A phenylalanine sits near the end of a helix on our target, with an isoleucine beside it and a methionine and several charged residues sharing the same site. The target is a DUF1768 domain-containing protein from Strongyloides, and facing it is a helical minibinder of 65 residues.

Here is the target sequence: MQTCKSYTIVNGDYVIFKGKVSQLSNFFEKKFYDEDGTQFLTMEHFFQYKKAIFFNDTATAHRILKAPTALAVKRLARQIRNYNDDEWNMVREEITYKGLIMKFQDPELRAYLKKCYLCGNKPKYFIENSGHPFWGANIRNISSNIIYNQIRGQNKLGVLMNRLARQLFLSR

And here is the starting binder: MKKKLLKIQKKKKFSPKNKKIFNEFIKTASPKSLKAAFFLFKYNPKMTSKRMISIIEYLMKFDKK

Predicted starting complex, target first:
Amino acid sequence: MQTCKSYTIVNGDYVIFKGKVSQLSNFFEKKFYDEDGTQFLTMEHFFQYKKAIFFNDTATAHRILKAPTALAVKRLARQIRNYNDDEWNMVREEITYKGLIMKFQDPELRAYLKKCYLCGNKPKYFIENSGHPFWGANIRNISSNIIYNQIRGQNKLGVLMNRLARQLFLSR
Amino acid sequence: MKKKLLKIQKKKKFSPKNKKIFNEFIKTASPKSLKAAFFLFKYNPKMTSKRMISIIEYLMKFDKK
């Protein structure tokens, strides 16, 4: 029986990650806080909470905060009232970026992000190999020579993580 | 984006309170929030003034550090 494998690997110019035990994953469990002091167990909690609030579904937003896992959050997120894809798509990238800022204020996670980003003393490019067509990529052989413009998926999470890492570790 | 948002504001009826909220957003919001609001309102021309203010308040809170 094949088990789903979580990982973070460095291959050439890329940091490729997948799964909830990778600290880079939106499903990684380590609590963090927004500016109001609201606690989130994972980026998925943050993302879906902010979505529920965006659509004025405070009841579902509060249930999301209490959810014990990112999987439970995904199930609750299907119940968000007044959801409109065209509206959400206009803000979801910046919402995710704000969450990444908050998540990586944690000193251990920030140090991990820096270690990955500057592995081999050269800035890396992040790839979430989740198979998601917008947020991630679909790479069959992560040990192969990776040619970025040939990978499937928009890798928007990776792009946002690179934006954050540049801001944190390369700006003066 | 500020001039484009002012045009949208003038086409809709807002209460004096909500007009003040809209004007504060235009004055203080980040460029990314101004852009997001503009395209949200442009691509959803039937959006109510109430929904517009809800989105504005969300984006203003989001812009807080």
């Amino acid at each position: 029986m094949q088990t789903c494998k979580s990982y973070t690997i460095v291959n050439g110019d890329y940091v490729i990650f997948k799964g909830k035990v990778s600290q880079l994953s939106n499903f990684f469990e380590k609590k963090f806080y927004d500016e109001d002091g609201t606690q989130f167990l994972t980026m998925e909690h943050f993302f879906q909470y902010k979505k529920a609030i965006f659509f004025n579904d405070t009841a579902t937003a509060h249930r999301i905060l209490k959810a014990p896992t990112a999987l439970a959050v995904k199930r609750l997120a299907r119940q968000i009232r007044n959801y409109n894809d065209d509206e959400w798509n206009m803000v979801r990238e910046e919402i995710t970026y704000k969450g990444l800022i908050m998540k990586f204020q944690d000193p251990e996670l920030r140090a991990y992000l820096k270690k990955c980003y500057l592995c081999g003393n050269k800035p890396k490019y992040f790839i979430e190999n989740s198979g998601h067509p917008f947020w991630g990529a679909n790479i069959r052989n992560i040990s192969s020579n990776i040619i970025y413009n040939q990978i499937r998926g928009q890798n928007k999470l990776g792009v946002l993580m690179n934006r954050l890492a540049r801001q944190l570790f390369l700006s003066r | 984006m500020k001039k484009k948002l002012l045009k949208i504001q003038k086409k809709k009826k807002f209460s004096p309170k909500n007009k003040k909220i809209f004007n504060e957003f235009i004055k203080t919001a980040s460029p990314k929030s101004l852009k997001a609001a503009f395209f949200l309102f442009k691509y959803n021309p039937k959006m109510t003034s109430k929904r517009m203010i809800s989105i504005i308040e969300y984006l203003m809170k989001f812009d807080k550090k």

Every structure we discuss, and every gain or loss in binding, is computed, and none has been checked by measurement.

At the start, the binder's third helix lays L40 against target E87 and M90, and pairs K32 with target E94. Its fourth helix brings R51, I55 and Y58 around that target phenylalanine, F54, while F62 and the tail reach target K98. In each round, a script applies mutations to the running best.

We begin with the binder carrying L40→S and K64→Q, which is predicted to bind far worse than the starting design. Binder L40 rests against target E87 and M90, and K64 makes a backbone hydrogen bond with target K98. The variant cannot be placed reliably, so we have no new contacts to read. A backbone bond should be open to glutamine too, which makes the small, polar serine the likelier cause.

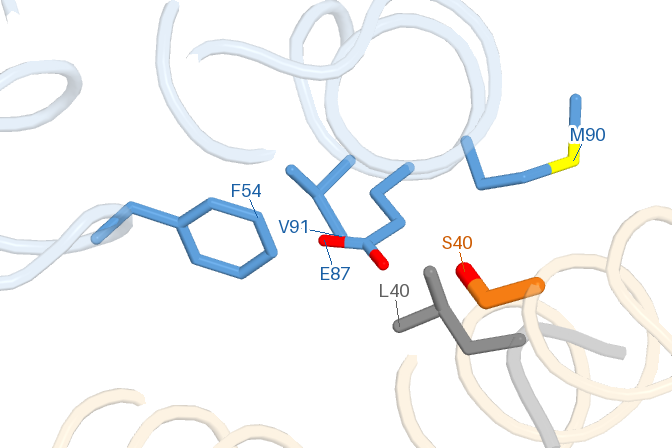
Binder L40→S near target F54, E87, M90 and V91, with the old side chain in gray, the new one in orange and target residues in blue. The close-ups each come from a single predicted structure, whose polar contacts are dashed; the text follows the consensus of the predictions, so the two can differ.

It is Y58→F and K65→I whose consequences we take up next: predicted binding improves. Without its hydroxyl, the binder's ring at 58 gives up a hydrogen bond to the backbone of target K50 but stays against I53, F54 and I95, a nonpolar group well suited to phenylalanine. In the tail, I65 keeps a backbone bond with target K98, loses the one with E35, and now lays its side chain against E35, K98 and M102. Either mutation could supply the gain, and both go into the running best.

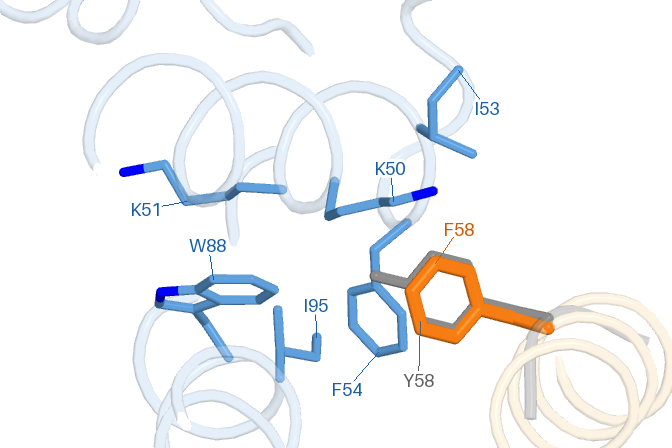
Binder Y58→F among target K50, I53, F54 and I95.

Let's talk about R51→L with S54→F. The pair is predicted to hurt binding badly. Binder R51 does two jobs, forming a salt bridge with target E87 and a hydrogen bond to the backbone of target F54. Binder S54 hydrogen-bonds to target N56. Neither new side chain can make such bonds, which may be why no convincing arrangement of the complex emerges. We drop both.

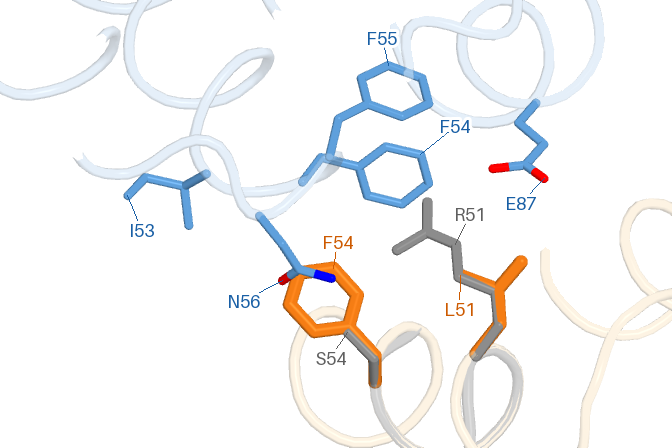
Binder R51→L and S54→F, laid onto the earlier design's pose, near target F54, N56 and E87.

In the I55→T, F58→L variant, the modelled hold on the target is far weaker than in the running best. Both original residues lean on target F54 from the fourth helix, and F58 also reaches target I53 and I95. Threonine brings a hydroxyl to that greasy patch, and leucine lacks the ring's broad face. The variant's placement is uncertain, so poorer packing is only an inference.

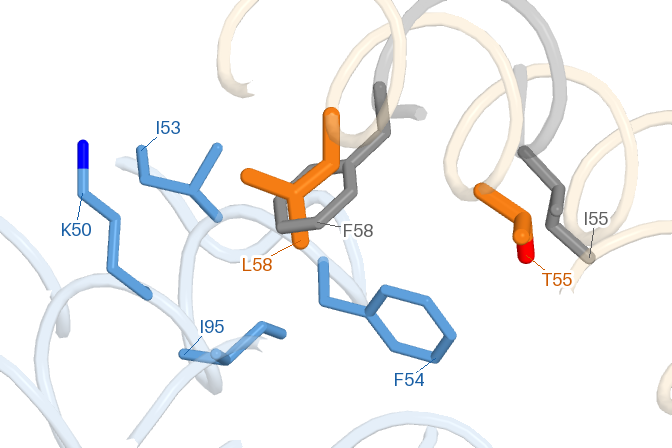
Binder I55→T and F58→L beside target K50, I53, F54 and I95.

Now take the binder carrying A36→L and R51→Q, which falls far short of the running best in predicted binding. A36, on the binder's third helix, only grazes target M90 and V91. Glutamine at 51 can still form hydrogen bonds, but it is shorter than arginine and has no charge to offer target E87. Losing that salt bridge is a plausible cause, though without a trustworthy model of the complex we cannot clear the bulkier leucine.

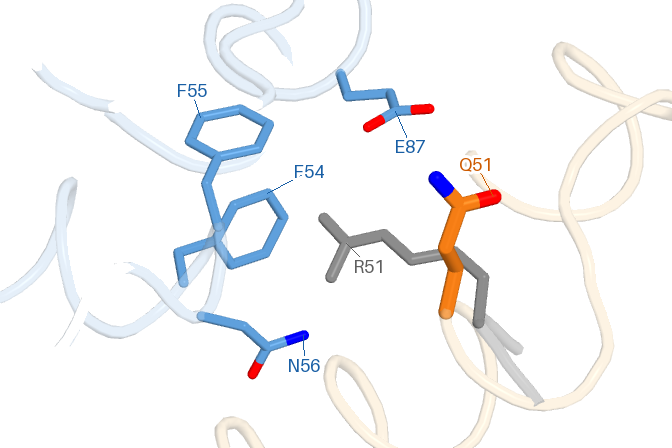
Binder R51→Q near target F54, F55, N56 and E87.

It is L40→Q and K61→R that we follow here: computed binding worsens sharply. Binder K61 forms a salt bridge with target D36, which arginine could in principle preserve. Glutamine, however, puts a polar amide where leucine meets target E87 and M90. As with serine at 40, no dependable binding position is found, suggesting that this spot needs a nonpolar side chain.

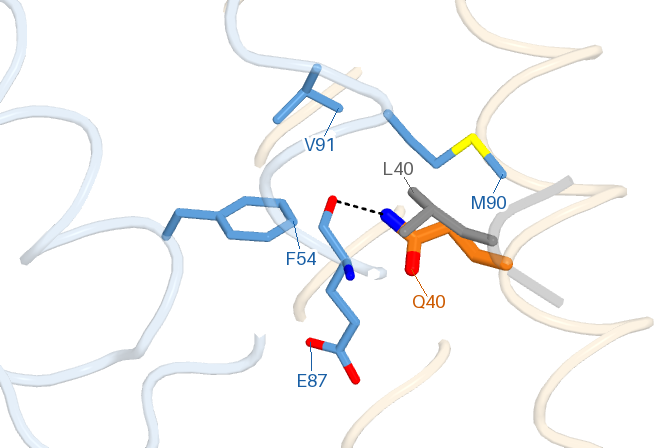
Binder L40→Q facing target E87, M90 and V91.

Let's turn to K32→R with D63→T. Together they do serious harm to predicted binding. Binder K32 has a salt bridge with target E94, close to the like charge of target R163. Arginine still touches E94, but loses the bridge and now lies against R163, where repulsion may count against it. Binder D63 only brushes target K98, and threonine makes no lasting contact. Elsewhere, binder S54 loses its bond to target N56, and I65 comes away from target E35. Even a swap that conserves charge may not conserve the interaction.

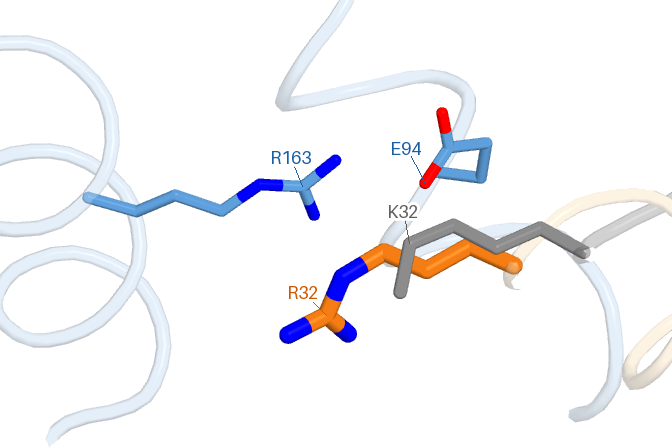
Binder K32→R beside target E94 and R163.

In the F62→Y, I65→K variant, binding is expected to be much weaker than in the running best. There, binder F62 sits against target F46, K50, I95 and K98; tyrosine keeps all but F46. Lysine at 65 stays with target E35 and M102, but loses both its packing and its backbone bond with K98. A hydroxyl may be unwelcome in this largely hydrocarbon setting, or a positive tail may avoid target K98. This round cannot separate the two.

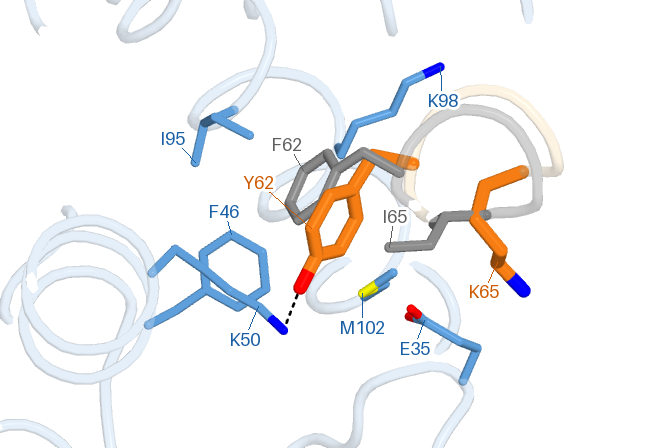
Binder F62→Y and I65→K among target E35, F46, K50, I95, K98 and M102.

Here is the binder carrying Y43→W and I55→S, which is predicted to underperform the running best by a wide margin. Binder Y43, on the third helix, hardly reaches target M90, whereas I55 rests directly on target F54. The variant has no well-defined docking position. Serine probably leaves the target's ring poorly covered, echoing the round with threonine, although the large tryptophan could contribute.

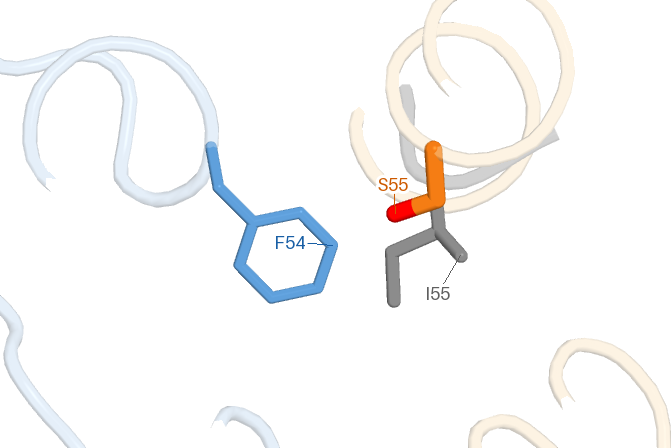
Binder I55→S next to target F54.

It is L40→I and K61→E whose effects we consider now: modelled binding improves. Isoleucine meets the same target residues as leucine, E87 and M90, but branches closer to the backbone, and binder A36 now settles against M90 as well. That suggests a snugger seat for the third helix. Glutamate at 61 gives up the salt bridge to target D36 and finds no steady partner, so the bridge appears dispensable here. Both mutations are carried forward.

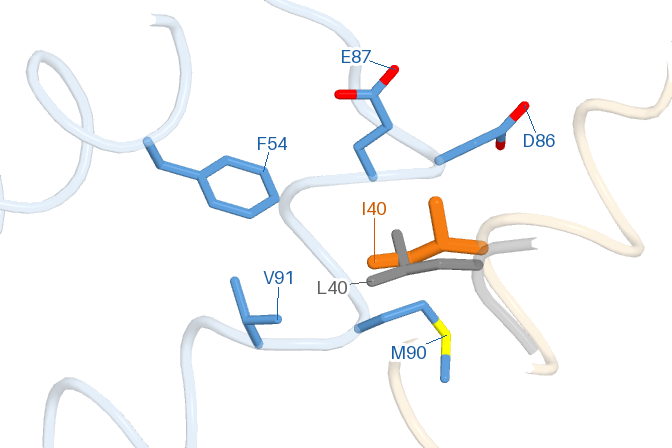
Binder L40→I near target F54, E87, M90 and V91.

Let's talk about I40→L with I65→R. In the prediction, this hurts binding severely. Leucine still meets target E87 and M90, but binder A36 and F39 both lose their packing against M90. In the tail, arginine leaves target K98 and M102, stays against E35, and forms salt bridges with D34 and D36, near the positive charge of target K50. The new bridges apparently do not pay for the packing lost in these two places.

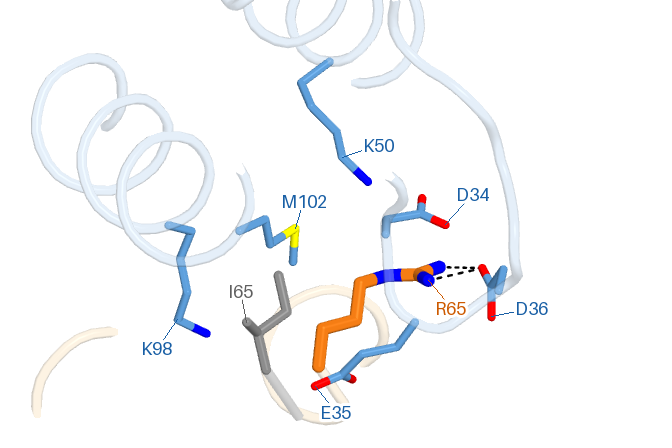
Binder I65→R among target D34, E35, D36, K50, K98 and M102.

In the Y43→S, F62→L variant, the predicted grip on the target is stronger than in the running best. Serine gives up the binder tyrosine's glancing touch on target M90. Leucine keeps the phenylalanine's current neighbours, target E94, I95 and K98, without the backbone bond to K98. Meanwhile binder F58 gains contact with target K50, binder K32 loses its bridge to E94, and binder M47 leaves target E87. Perhaps the smaller leucine lets the fourth helix settle, but the contacts don't clearly explain the gain. This becomes the running best.

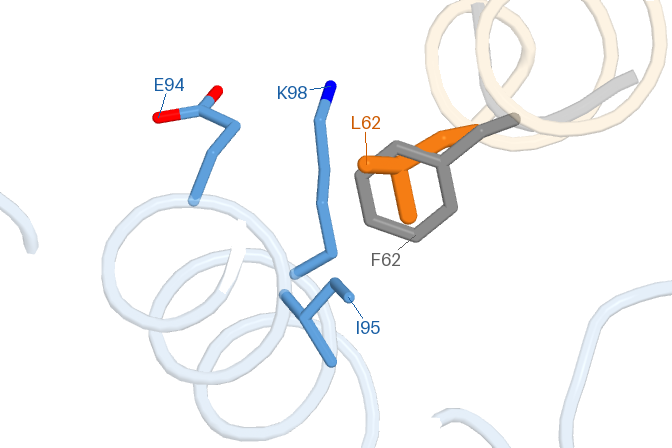
Binder F62→L against target E94, I95 and K98.

Next comes the binder carrying A36→S and I65→A, which trails the running best in computed binding. At 36, packing against target M90 is exchanged for a hydrogen bond to its backbone. At 65, isoleucine spans target K98 and M102, whereas alanine scarcely reaches K98. Both mutations remove nonpolar contact, and the added bond seems too little compensation.

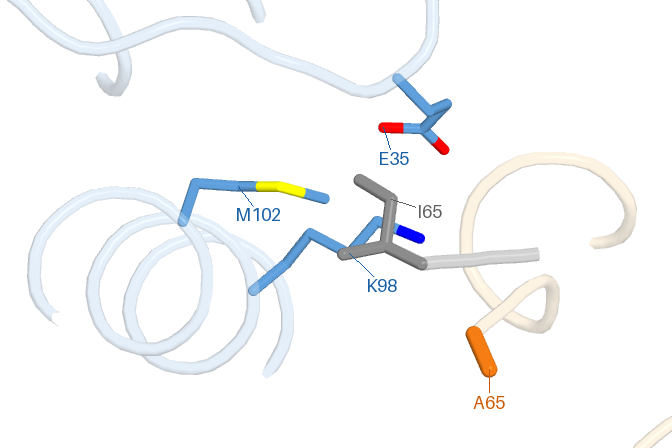
Binder I65→A near target E35, K98 and M102.

It is A36→I and I40→V that we weigh here: predicted binding holds about level. The larger residue at 36 moves from target M90 to V91 and E94, while the smaller valine keeps target E87 and M90. Binder M47 regains target E87 and I65 reaches target F46, but L62 loses target E94, and E61 comes near the like charge of target D36. Gains and losses may simply cancel, and the running best stays as it is.

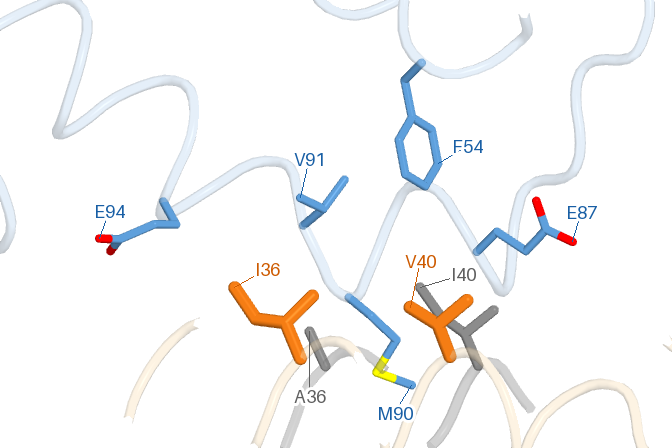
Binder A36→I and I40→V facing target E87, M90, V91 and E94.

Let's consider I40→A with I55→L. The pair is expected to cost a great deal of binding. The binder's two isoleucines cover target E87 and M90 from the third helix and target F54 from the fourth; with both replaced, no reliable complex is modelled. Alanine is probably too short for the job. Leucine keeps the size and greasiness at 55 but changes the shape, and we cannot tell whether that matters too.

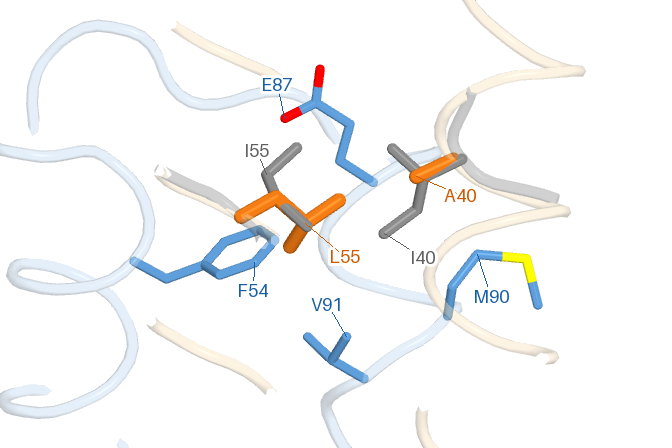
Binder I40→A and I55→L, laid onto the earlier design's pose, near target F54, E87, M90 and V91.

In the I40→L, R51→K variant, modelled binding is weaker than in the running best. Lysine preserves the salt bridge to target E87 but not the hydrogen bond to the backbone of target F54; arginine's broad, forked tip can serve both. Leucine adds target F54 to its contacts with E87 and M90, yet binder A36 again comes off M90. Binder L62 also loses target E94, and E61 approaches the negative target D36. Either mutation may be responsible.

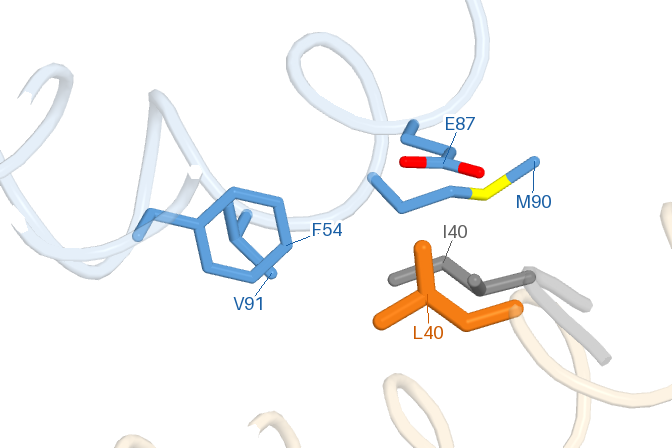
Binder I40→L beside target F54, E87, M90 and V91.

Here we have the binder carrying R51→K and I65→L, which is predicted to bind less well than the running best. Leucine retains the tail's packing against target K98 and M102 and even adds a backbone bond with K98. Lysine again keeps target E87 and loses the backbone of target F54. That recurring loss makes lysine the likelier cause, although it is never tested alone.

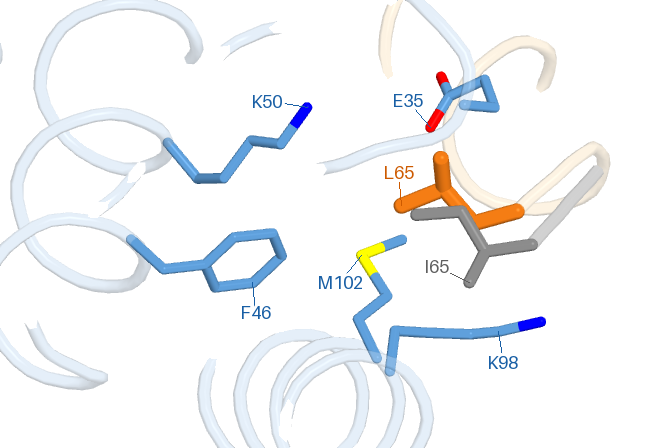
Binder I65→L among target E35, F46, K50, K98 and M102.

The best design overall is therefore the one from the twelfth round, predicted to bind far better than the start and with a confidently modelled interface. It carries L40→I, Y43→S, Y58→F, K61→E, F62→L and K65→I.

Here is its sequence: MKKKLLKIQKKKKFSPKNKKIFNEFIKTASPKSLKAAFFIFKSNPKMTSKRMISIIEFLMELDKI

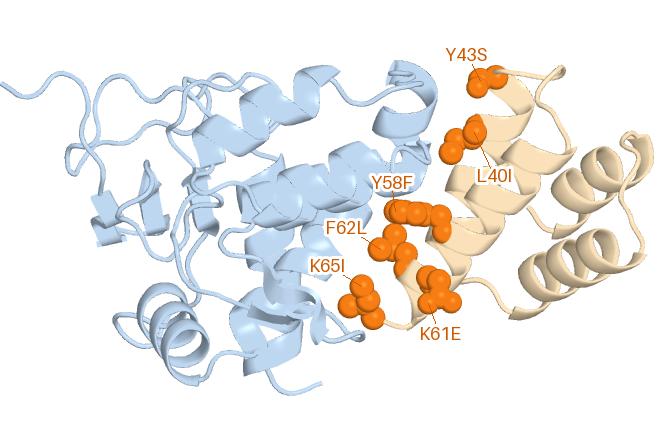
The whole final complex, with the target in pale blue, the binder in pale orange and the side chains that differ from the start as orange spheres.

So what does this target want? The mutations come in pairs, so each single preference is an inference. Around target F54, the predictions favor binder isoleucine at 55, phenylalanine at 58 and arginine at 51, which ties that residue's backbone to target E87, with binder S54 bonding to target N56 nearby. Over target M90, they favor a nonpolar side chain branched near the backbone at binder position 40, supported by A36 and F39; isoleucine serves, as does valine when paired with isoleucine at 36. Toward target I95, K98 and M102, they favor binder leucine at 62 and isoleucine at 65.

They argue against polar or very small residues at binder position 40, polar ones at 55, replacing the arginine at 51, and a positive or very short side chain at 65. They also discourage a binder arginine at 32, beside target R163. Above all, the predictions favor keeping the nonpolar packing intact and R51 in place over collecting salt bridges at the edge of the site.